# Fitting a minibinder to the loops of a DUF4402 protein

A proline, sitting beside a leucine in a surface loop, is the landmark of this site on a DUF4402 domain-containing protein from Flavobacteriaceae. Around it lie more loops and several acidic side chains. Our minibinder has 69 residues. Every structure and effect here is computed, and no binding was measured.

Target: MKKITLILLVSLISGTAFAQNSVTGEAQVNAEIVSPLGIASSGVLNFGTFTTSVNDATIVILPDGSEKNFSETDMVLPGDVFSVPTFTVTKSDNVAYSLELDVVDSPTLGENTLSLTNLTSTAGSANNSATSFTVGGTLNVPSDAAEGIYEGEVQVTVSYE

Starting binder: QSLYSEEDMVYFWVRKKDGEFIVYKLYRELAQRIAEMMKEAYPEVRQVSKEEYKILREERKELKKEENQ

Co-folded model of the target and the binder:
Amino acid sequence: MKKITLILLVSLISGTAFAQNSVTGEAQVNAEIVSPLGIASSGVLNFGTFTTSVNDATIVILPDGSEKNFSETDMVLPGDVFSVPTFTVTKSDNVAYSLELDVVDSPTLGENTLSLTNLTSTAGSANNSATSFTVGGTLNVPSDAAEGIYEGEVQVTVSYE
Amino acid sequence: QSLYSEEDMVYFWVRKKDGEFIVYKLYRELAQRIAEMMKEAYPEVRQVSKEEYKILREERKELKKEENQ
């Protein structure tokens, strides 16, 4: 009995030094699941009805649709109207999105094209949490622009950050 | 196509309440739709010929230059 206890103690003390045949590396795994990002539009960016000025001119619609400003007062017609489109964003709560505005098709009438520039929104380009926003812009109208109905298209892109 | 013909254009001289004049080149159908609003908005409204419009437009352009100096 006493010799067996000594053998066991010597065996534990001797502890076998084994050559390691493997090495282990670790990496953390992270994941975040969010709701699908969605966007819908209603309304139009409508610069209304106007005439050409004696000068090259601009028409600015503020992004919130509160004002339409003519650079030249001889463009203005009585009873004029204007509008801005509304975009509605579906997203996860407390997740920010980024916003990009592009002119896909400049306002065009046959071979005639007007420049649409300086697209603006009530939301910023980044760190947005709003579920809706509106868009304005600047229409450039040369003094010799052809009369008629011009149509174009703008695009809004939203992305999770 | 939605391009308006020059034959469908009508031309106006109007005097604003501040005494300044302006000239319009309007599609005939548009002019018909806003005819009463023009008479209510401006002390004087006179339809003019295309030739008169060209002269008045150049005169208006010269007056704008003088105001911006």
């Amino acid at each position: 009995m006493k010799k067996i206890t000594l053998i066991l103690l010597v065996s534990l003390i001797s502890g076998t030094a084994f050559a390691q045949n493997s090495v282990t590396g670790e990496a953390q795994v992270n994941a975040e699941i969010v709701s699908p990002l969605g966007i819908a539009s209603s309304g139009v960016l409508n610069f209304g009805t106007f005439t050409t000025s004696v000068n090259d001119a601009t028409i600015v619609i503020l992004p919130d649709g509160s004002e339409k400003n003519f650079s030249e007062t001889d463009m203005v017609l009585p009873g004029d109207v204007f509008s801005v489109p509304t975009f509605t964003v579906t997203k996860s709560d407390n997740v920010a999105y980024s916003l990009e505005l592009d002119v896909v098709d400049s306002p065009t009438l046959g071979e005639n094209t007007l420049s649409l520039t300086n697209l603006t929104s009530t939301a910023g380009s980044a760190n947005n949490s709003a579920t809706s926003f509106t868009v304005g812009g600047t229409l450039n109208v040369p003094s010799d622009a052809a009369e008629g109905i011009y149509e174009g298209e703008v695009q809004v892109t939203v992305s999770y950050e | 196509q939605s391009l308006y013909s020059e034959e469908d254009m009508v031309y106006f001289w109007v005097r604003k309440k501040d005494g300044e004049f302006i000239v319009y080149k309007l599609y005939r159908e548009l002019a018909q739709r806003i005819a009463e609003m023009m008479k209510e908005a401006y002390p004087e409204v006179r339809q003019v010929s295309k030739e008169e419009y060209k002269i008045l437009r150049e005169e208006r352009k010269e007056l704008k230059k003088e105001e911006n100096q």

At the start, the binder's first helix covers that leucine and proline, the target's L77 and P78. Its second strand runs past the target's D74, its second helix rests on V54, and its N-terminal loop reaches E147. Each round mutates the current lead, the best design so far.

## 1. What do I22V + M37E do?

Prediction: The pair strengthens binding and becomes the current lead.

The smaller V22 still lies against the target's D74, while E37 keeps methionine's contact with P78 but leaves G79. Elsewhere, the binder's K16 and E20 gain hydrogen bonds to the target's T73. Trimming position 22 may let the strands settle closer, though neither mutation is tested alone.

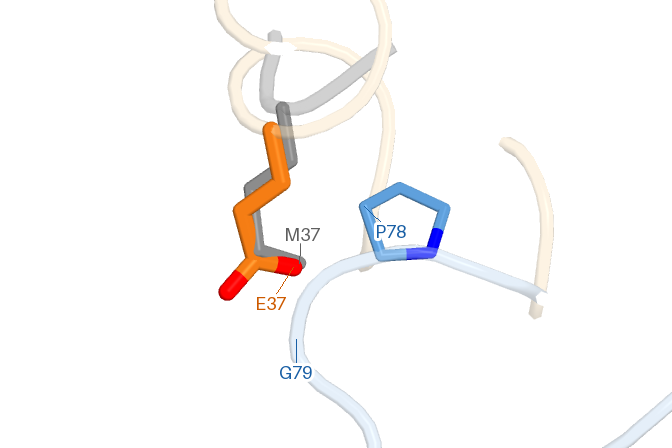
M37E beside the target's P78 and G79, with the old side chain gray, the new one orange and target residues blue. In every panel, a dashed line is a polar contact in that particular model; a bond that most other predictions lack is treated as absent in the text.

## 2. How does L3P + F21A + Y24H fare?

Prediction: Binding strengthens, and all three mutations carry forward.

On the second strand, H24 stays against the target's L77, touches T51, and hydrogen-bonds to the backbone of D74 where tyrosine used V76. The shorter ring may suit this spot, since the binder's R60 now also reaches T73 and D74. P3 keeps leucine's contact with the target's L109, and position 21 has no lasting contact either way. The gain comes despite a lost backbone hydrogen bond at binder Y4 and a lost salt bridge at K64.

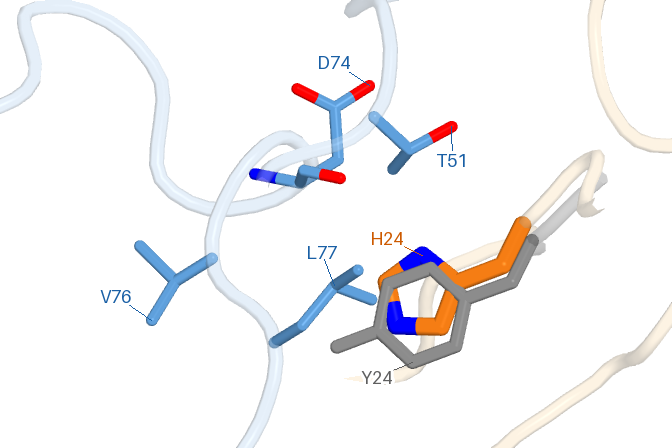
Y24H among the target's T51, D74, V76 and L77.

## 3. What happens with S2K + V22R?

Prediction: Binding is far weaker, so the lead stays.

In the lead, S2 touches the target's A146 and hydrogen-bonds to the E147 backbone, while V22 meets D74. The variant cannot be placed reliably. Arginine looks like a natural partner for aspartate, but it may be too large here. This round cannot separate the two mutations.

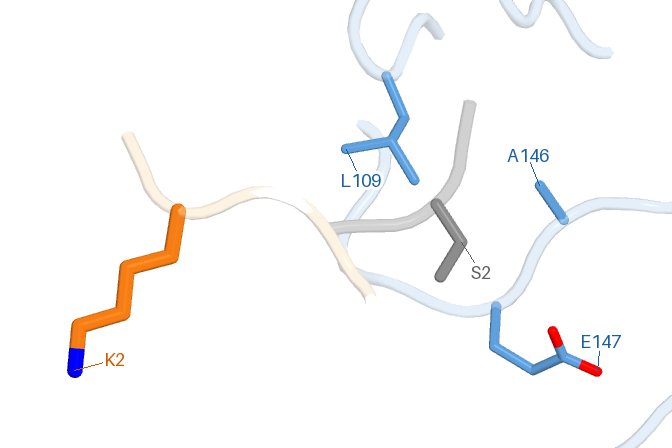
S2K, laid onto the earlier pose, near the target's L109, A146 and E147.

## 4. What about Q1V + K25H?

Prediction: These weaken binding sharply and are dropped.

The binder's K25 forms a salt bridge with the target's E147 and a backbone hydrogen bond to T51, while Q1 bonds through its backbone to N112. The variant's position is uncertain. Histidine is shorter than lysine and mostly neutral, so losing the salt bridge is a plausible cause.

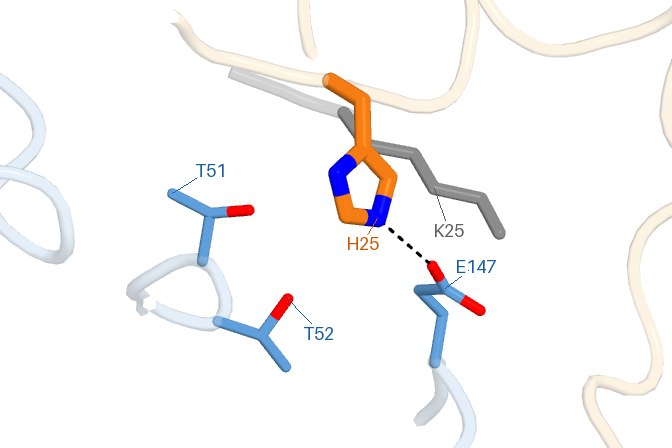
K25H near the target's T51, T52 and E147.

## 5. Where does E37I + K64R take us?

Prediction: Binding is about the same, and neither mutation is kept.

I37 touches the target's P78 just as glutamate does, suggesting that this helix position need not be hydrophobic. R64 turns a glancing contact into a salt bridge with the target's E72, which the binder's R60 also reaches. Meanwhile, binder R57 loses its hydrogen bond to the target's S143, so gains and losses may cancel.

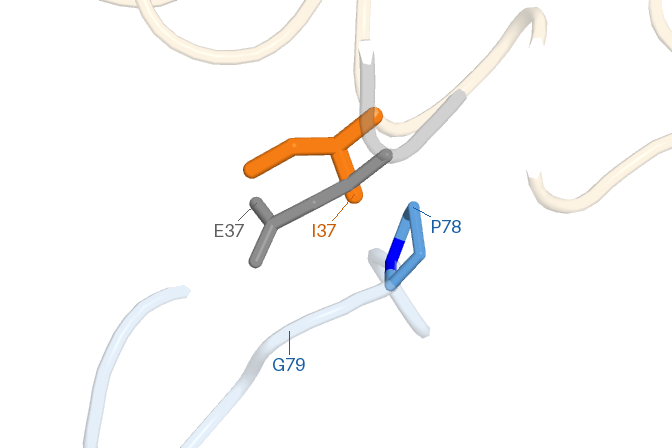
E37I beside the target's P78 and G79.

## 6. What do P3L + R60G do?

Prediction: A steep loss of binding leaves the lead in place.

Position 3, beside the target's L109, returns to its starting leucine. Glycine removes the side chain with which R60 meets the target's V54, T73 and D74. No dependable arrangement emerges. Glycine also tends to destabilize helices, so the cause could be a looser second helix.

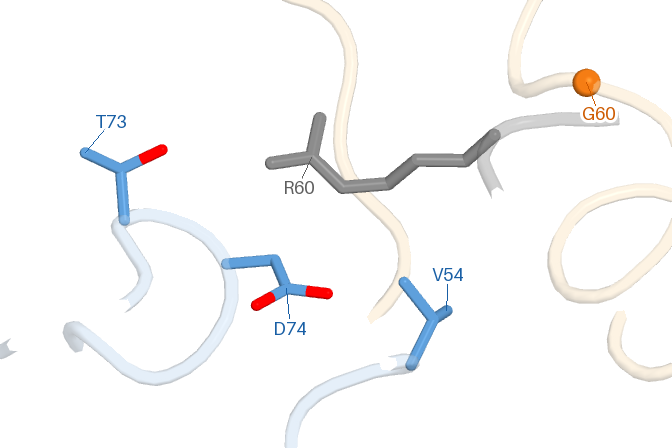
R60G near the target's V54, T73 and D74.

## 7. How does R33E + R60M fare?

Prediction: Binding hardly changes, and the lead is retained.

E33 gives up a faint contact with the target's T49. M60 loses all of arginine's steady contacts, and binder H24 loses its hydrogen bond to D74. However, the binder's K64 moves onto the target's V54 and pairs with E72. R60's contacts therefore look replaceable, at least with a helix-friendly residue in its place.

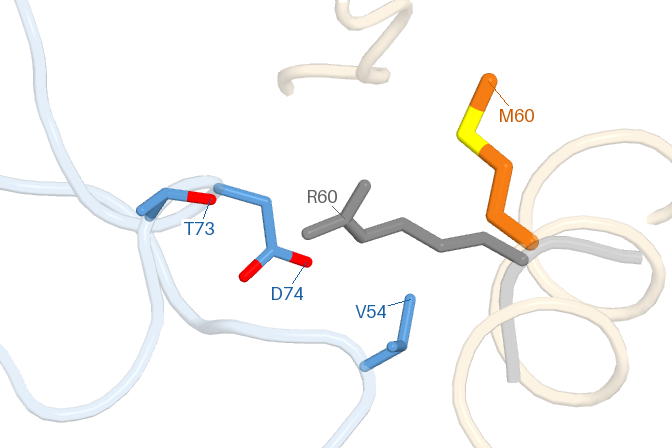
R60M near the target's V54, T73 and D74.

## 8. What happens with S2K + S5K?

Prediction: Binding strengthens greatly, making this the current lead.

K2 loses serine's contacts and only grazes the target's L109, and K5 has no lasting partner. Between them, however, binder P3 gains a contact with the target's A146, and Y4 recovers its backbone hydrogen bond to E147. The loop may sit better, and added positive charge may suit this acidic target. Since S2K appears here too, V22R is the likelier cause of round 3's loss.

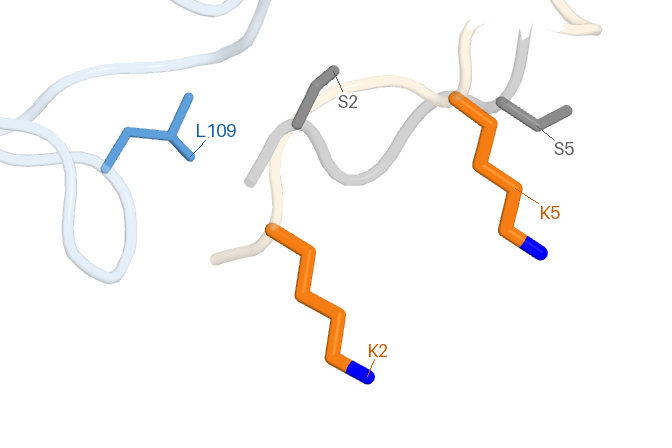
S2K + S5K near the target's L109, with the old binder laid onto the new pose.

## 9. What about K16N + R57P?

Prediction: The pair weakens binding severely and is set aside.

In the lead, K16 hydrogen-bonds to the backbone of the target's T73. R57 does the same with S53 and S143 while resting on V54. The variant has no trustworthy placement. Asparagine lacks lysine's reach, and proline both removes arginine's hydrogen-bond donors and may kink the second helix.

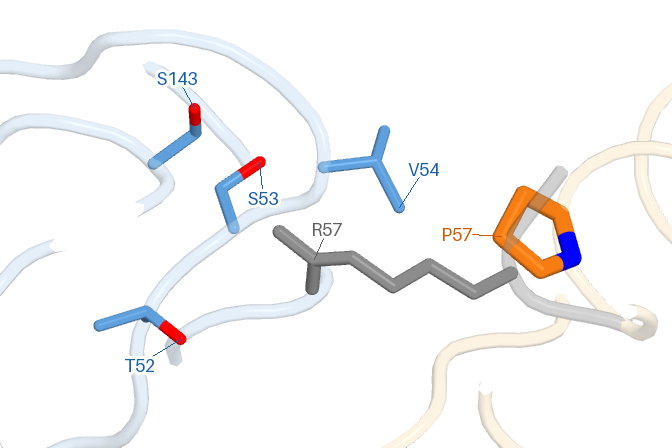
R57P, laid onto the earlier pose, near the target's T52, S53, V54 and S143.

## 10. Where does Y4F + K16D + V23I take us?

Prediction: Binding falls a long way, so none carries forward.

F4 keeps tyrosine's contacts with the target's E147 and G148, and I23, like valine, only brushes D74. D16 loses the hydrogen bond to the target's T73, as do the binder's E20 and R60. That points to K16D: aspartate cannot donate to a backbone carbonyl, and it brings negative charge toward an acidic patch.

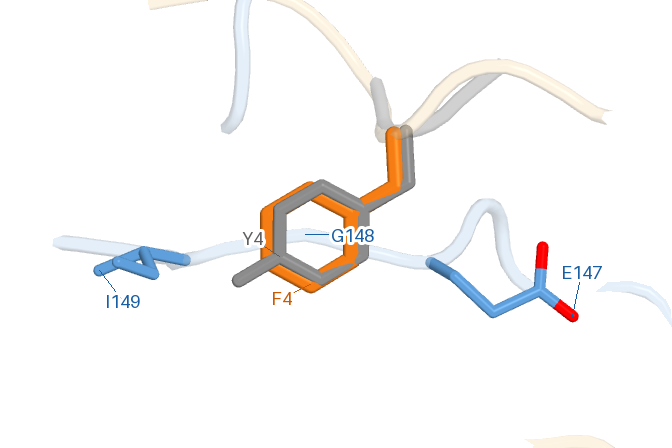
Y4F beside the target's E147, G148 and I149.

## 11. What do R57I + K61L do?

Prediction: Binding becomes much weaker, and the lead holds.

Both original side chains flank the target's V54, so hydrophobic replacements might seem suitable. Yet the variant's docking is unresolved. Isoleucine cannot supply R57's hydrogen bonds to the target's S53 and S143, which may matter more than extra hydrophobic surface.

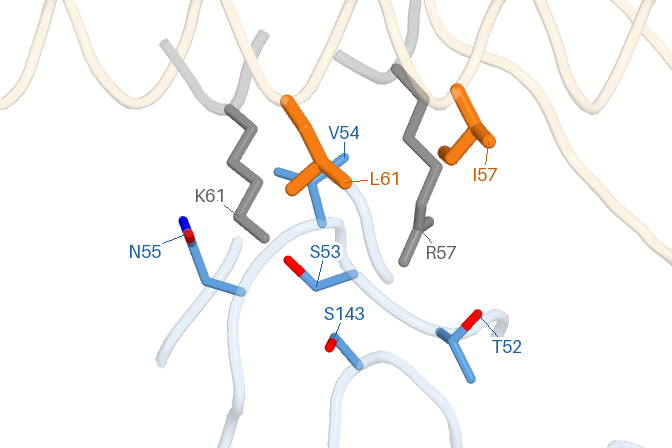
R57I + K61L near the target's V54, S53 and S143.

## 12. How does P3N + V22F + M38L fare?

Prediction: The trio weakens binding heavily and is discarded.

The lead's P3 nestles against the target's L109 and A146, V22 against D74, and M38 against P78. The variant cannot be positioned with confidence. Phenylalanine may crowd position 22, as arginine seemed to, but a more flexible loop or a poorer fit over P78 could also contribute.

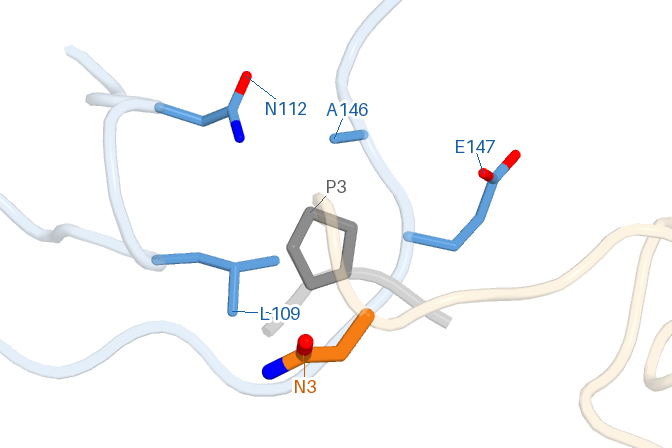
P3N, laid onto the earlier pose, near the target's L109, N112, A146 and E147.

## 13. What happens with R57K + K64H?

Prediction: Binding weakens, and the lead is unchanged.

K57 keeps the charge and the contact with the target's V54, but loses the hydrogen bonds to S53 and S143. H64 touches the target's N55 and hydrogen-bonds to E72, where lysine was barely involved. Charge alone seems insufficient at 57, perhaps because arginine's broad guanidinium group can span backbone carbonyls that lysine cannot.

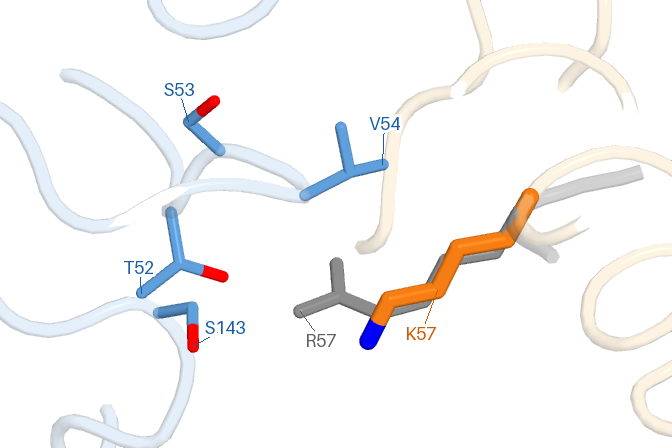
R57K near the target's T52, S53, V54 and S143.

## 14. What about K16V + R57L?

Prediction: A large drop in binding rules the pair out.

V16 has no lasting target contact, and L57 only skims the target's V54. Neither side chain can donate the hydrogen bonds that the originals make to the target's backbone. The binder's R60 also loses contact with V54 and its hydrogen bond to T73, suggesting that the second helix sits less snugly.

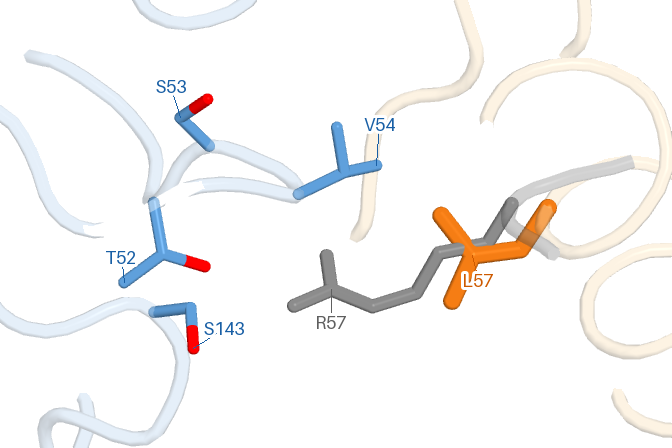
R57L near the target's T52, S53, V54 and S143.

## 15. Where does K16F + E20N + H24E take us?

Prediction: Binding is greatly weakened, so the lead remains.

These mutations replace the binder side chains that hydrogen-bond to the target's T73 and to the D74 backbone, and no reliable complex results. Glutamate at 24 would also put negative charge beside the target's D74 and hydrophobic L77. Any of the three could be responsible.

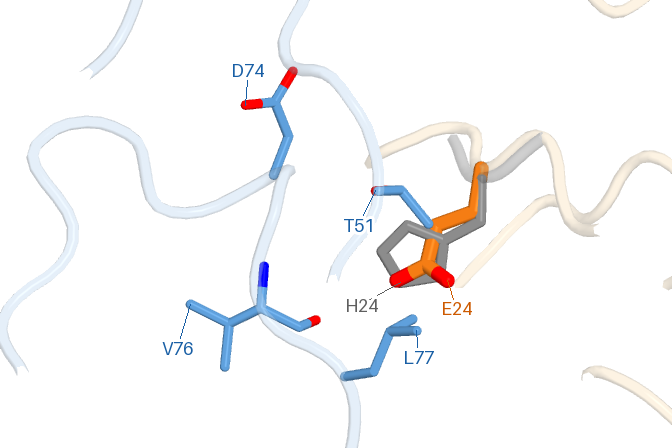
H24E, laid onto the earlier pose, among the target's T51, D74, V76 and L77.

## 16. What do V22L + R60L do?

Prediction: Binding stays roughly level, and the mutations are not adopted.

L22 still meets the target's D74. L60 touches V54 and D74 without arginine's polar bonds, and binder K64 again gains contacts with the target's V54 and E72. The binder's K16 loses its hydrogen bond to T73, so that bond alone probably does not explain the losses seen when K16 is replaced.

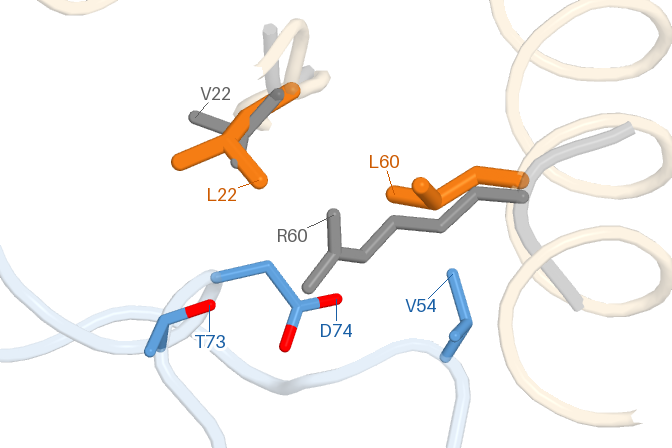
R60L + V22L near the target's V54, T73 and D74.

## What this target wants

The best design comes from round 8 and carries S2K + L3P + S5K + F21A + I22V + Y24H + M37E. It is predicted to bind far more strongly than the start, with a confidently modelled interface.

Final binder: QKPYKEEDMVYFWVRKKDGEAVVHKLYRELAQRIAEEMKEAYPEVRQVSKEEYKILREERKELKKEENQ

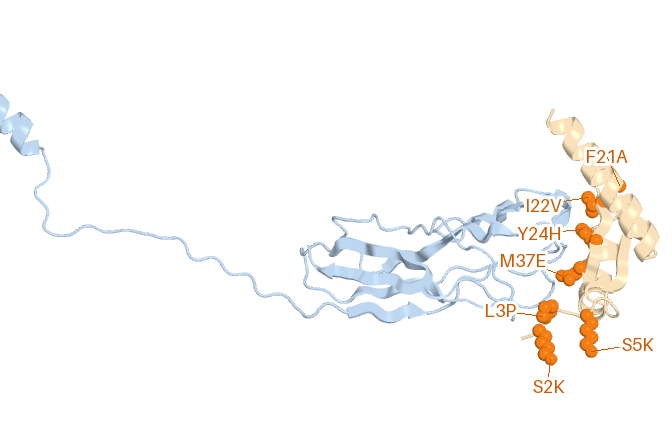
The final complex, with the target pale blue, the binder pale orange and side chains that differ from the start as orange spheres.

The predictions favor a largely hydrophobic cover for the target's L77 and P78, supplied by binder L26, I34, M38, A41 and Y42. Around it, they favor long, basic side chains: R57 for the target's S53 and S143 backbone, K25 for E147, and K16 near T73. Every variant replacing one of these is predicted to bind more weakly, though each also carries other mutations.

Beside the target's D74, the preferred binder residues are histidine at 24 and a modest aliphatic side chain at 22. In the N-terminal loop, the predictions favor P3 and Y4 against the target's L109 and A146 to G148, flanked by lysines at 2 and 5. Binder positions 37, 60 and 64 appear more forgiving.

The changes to avoid, on these predictions, are arginine or phenylalanine at 22, acids at 16 or 24, glycine or proline in the second helix, and hydrophobic replacements for R57.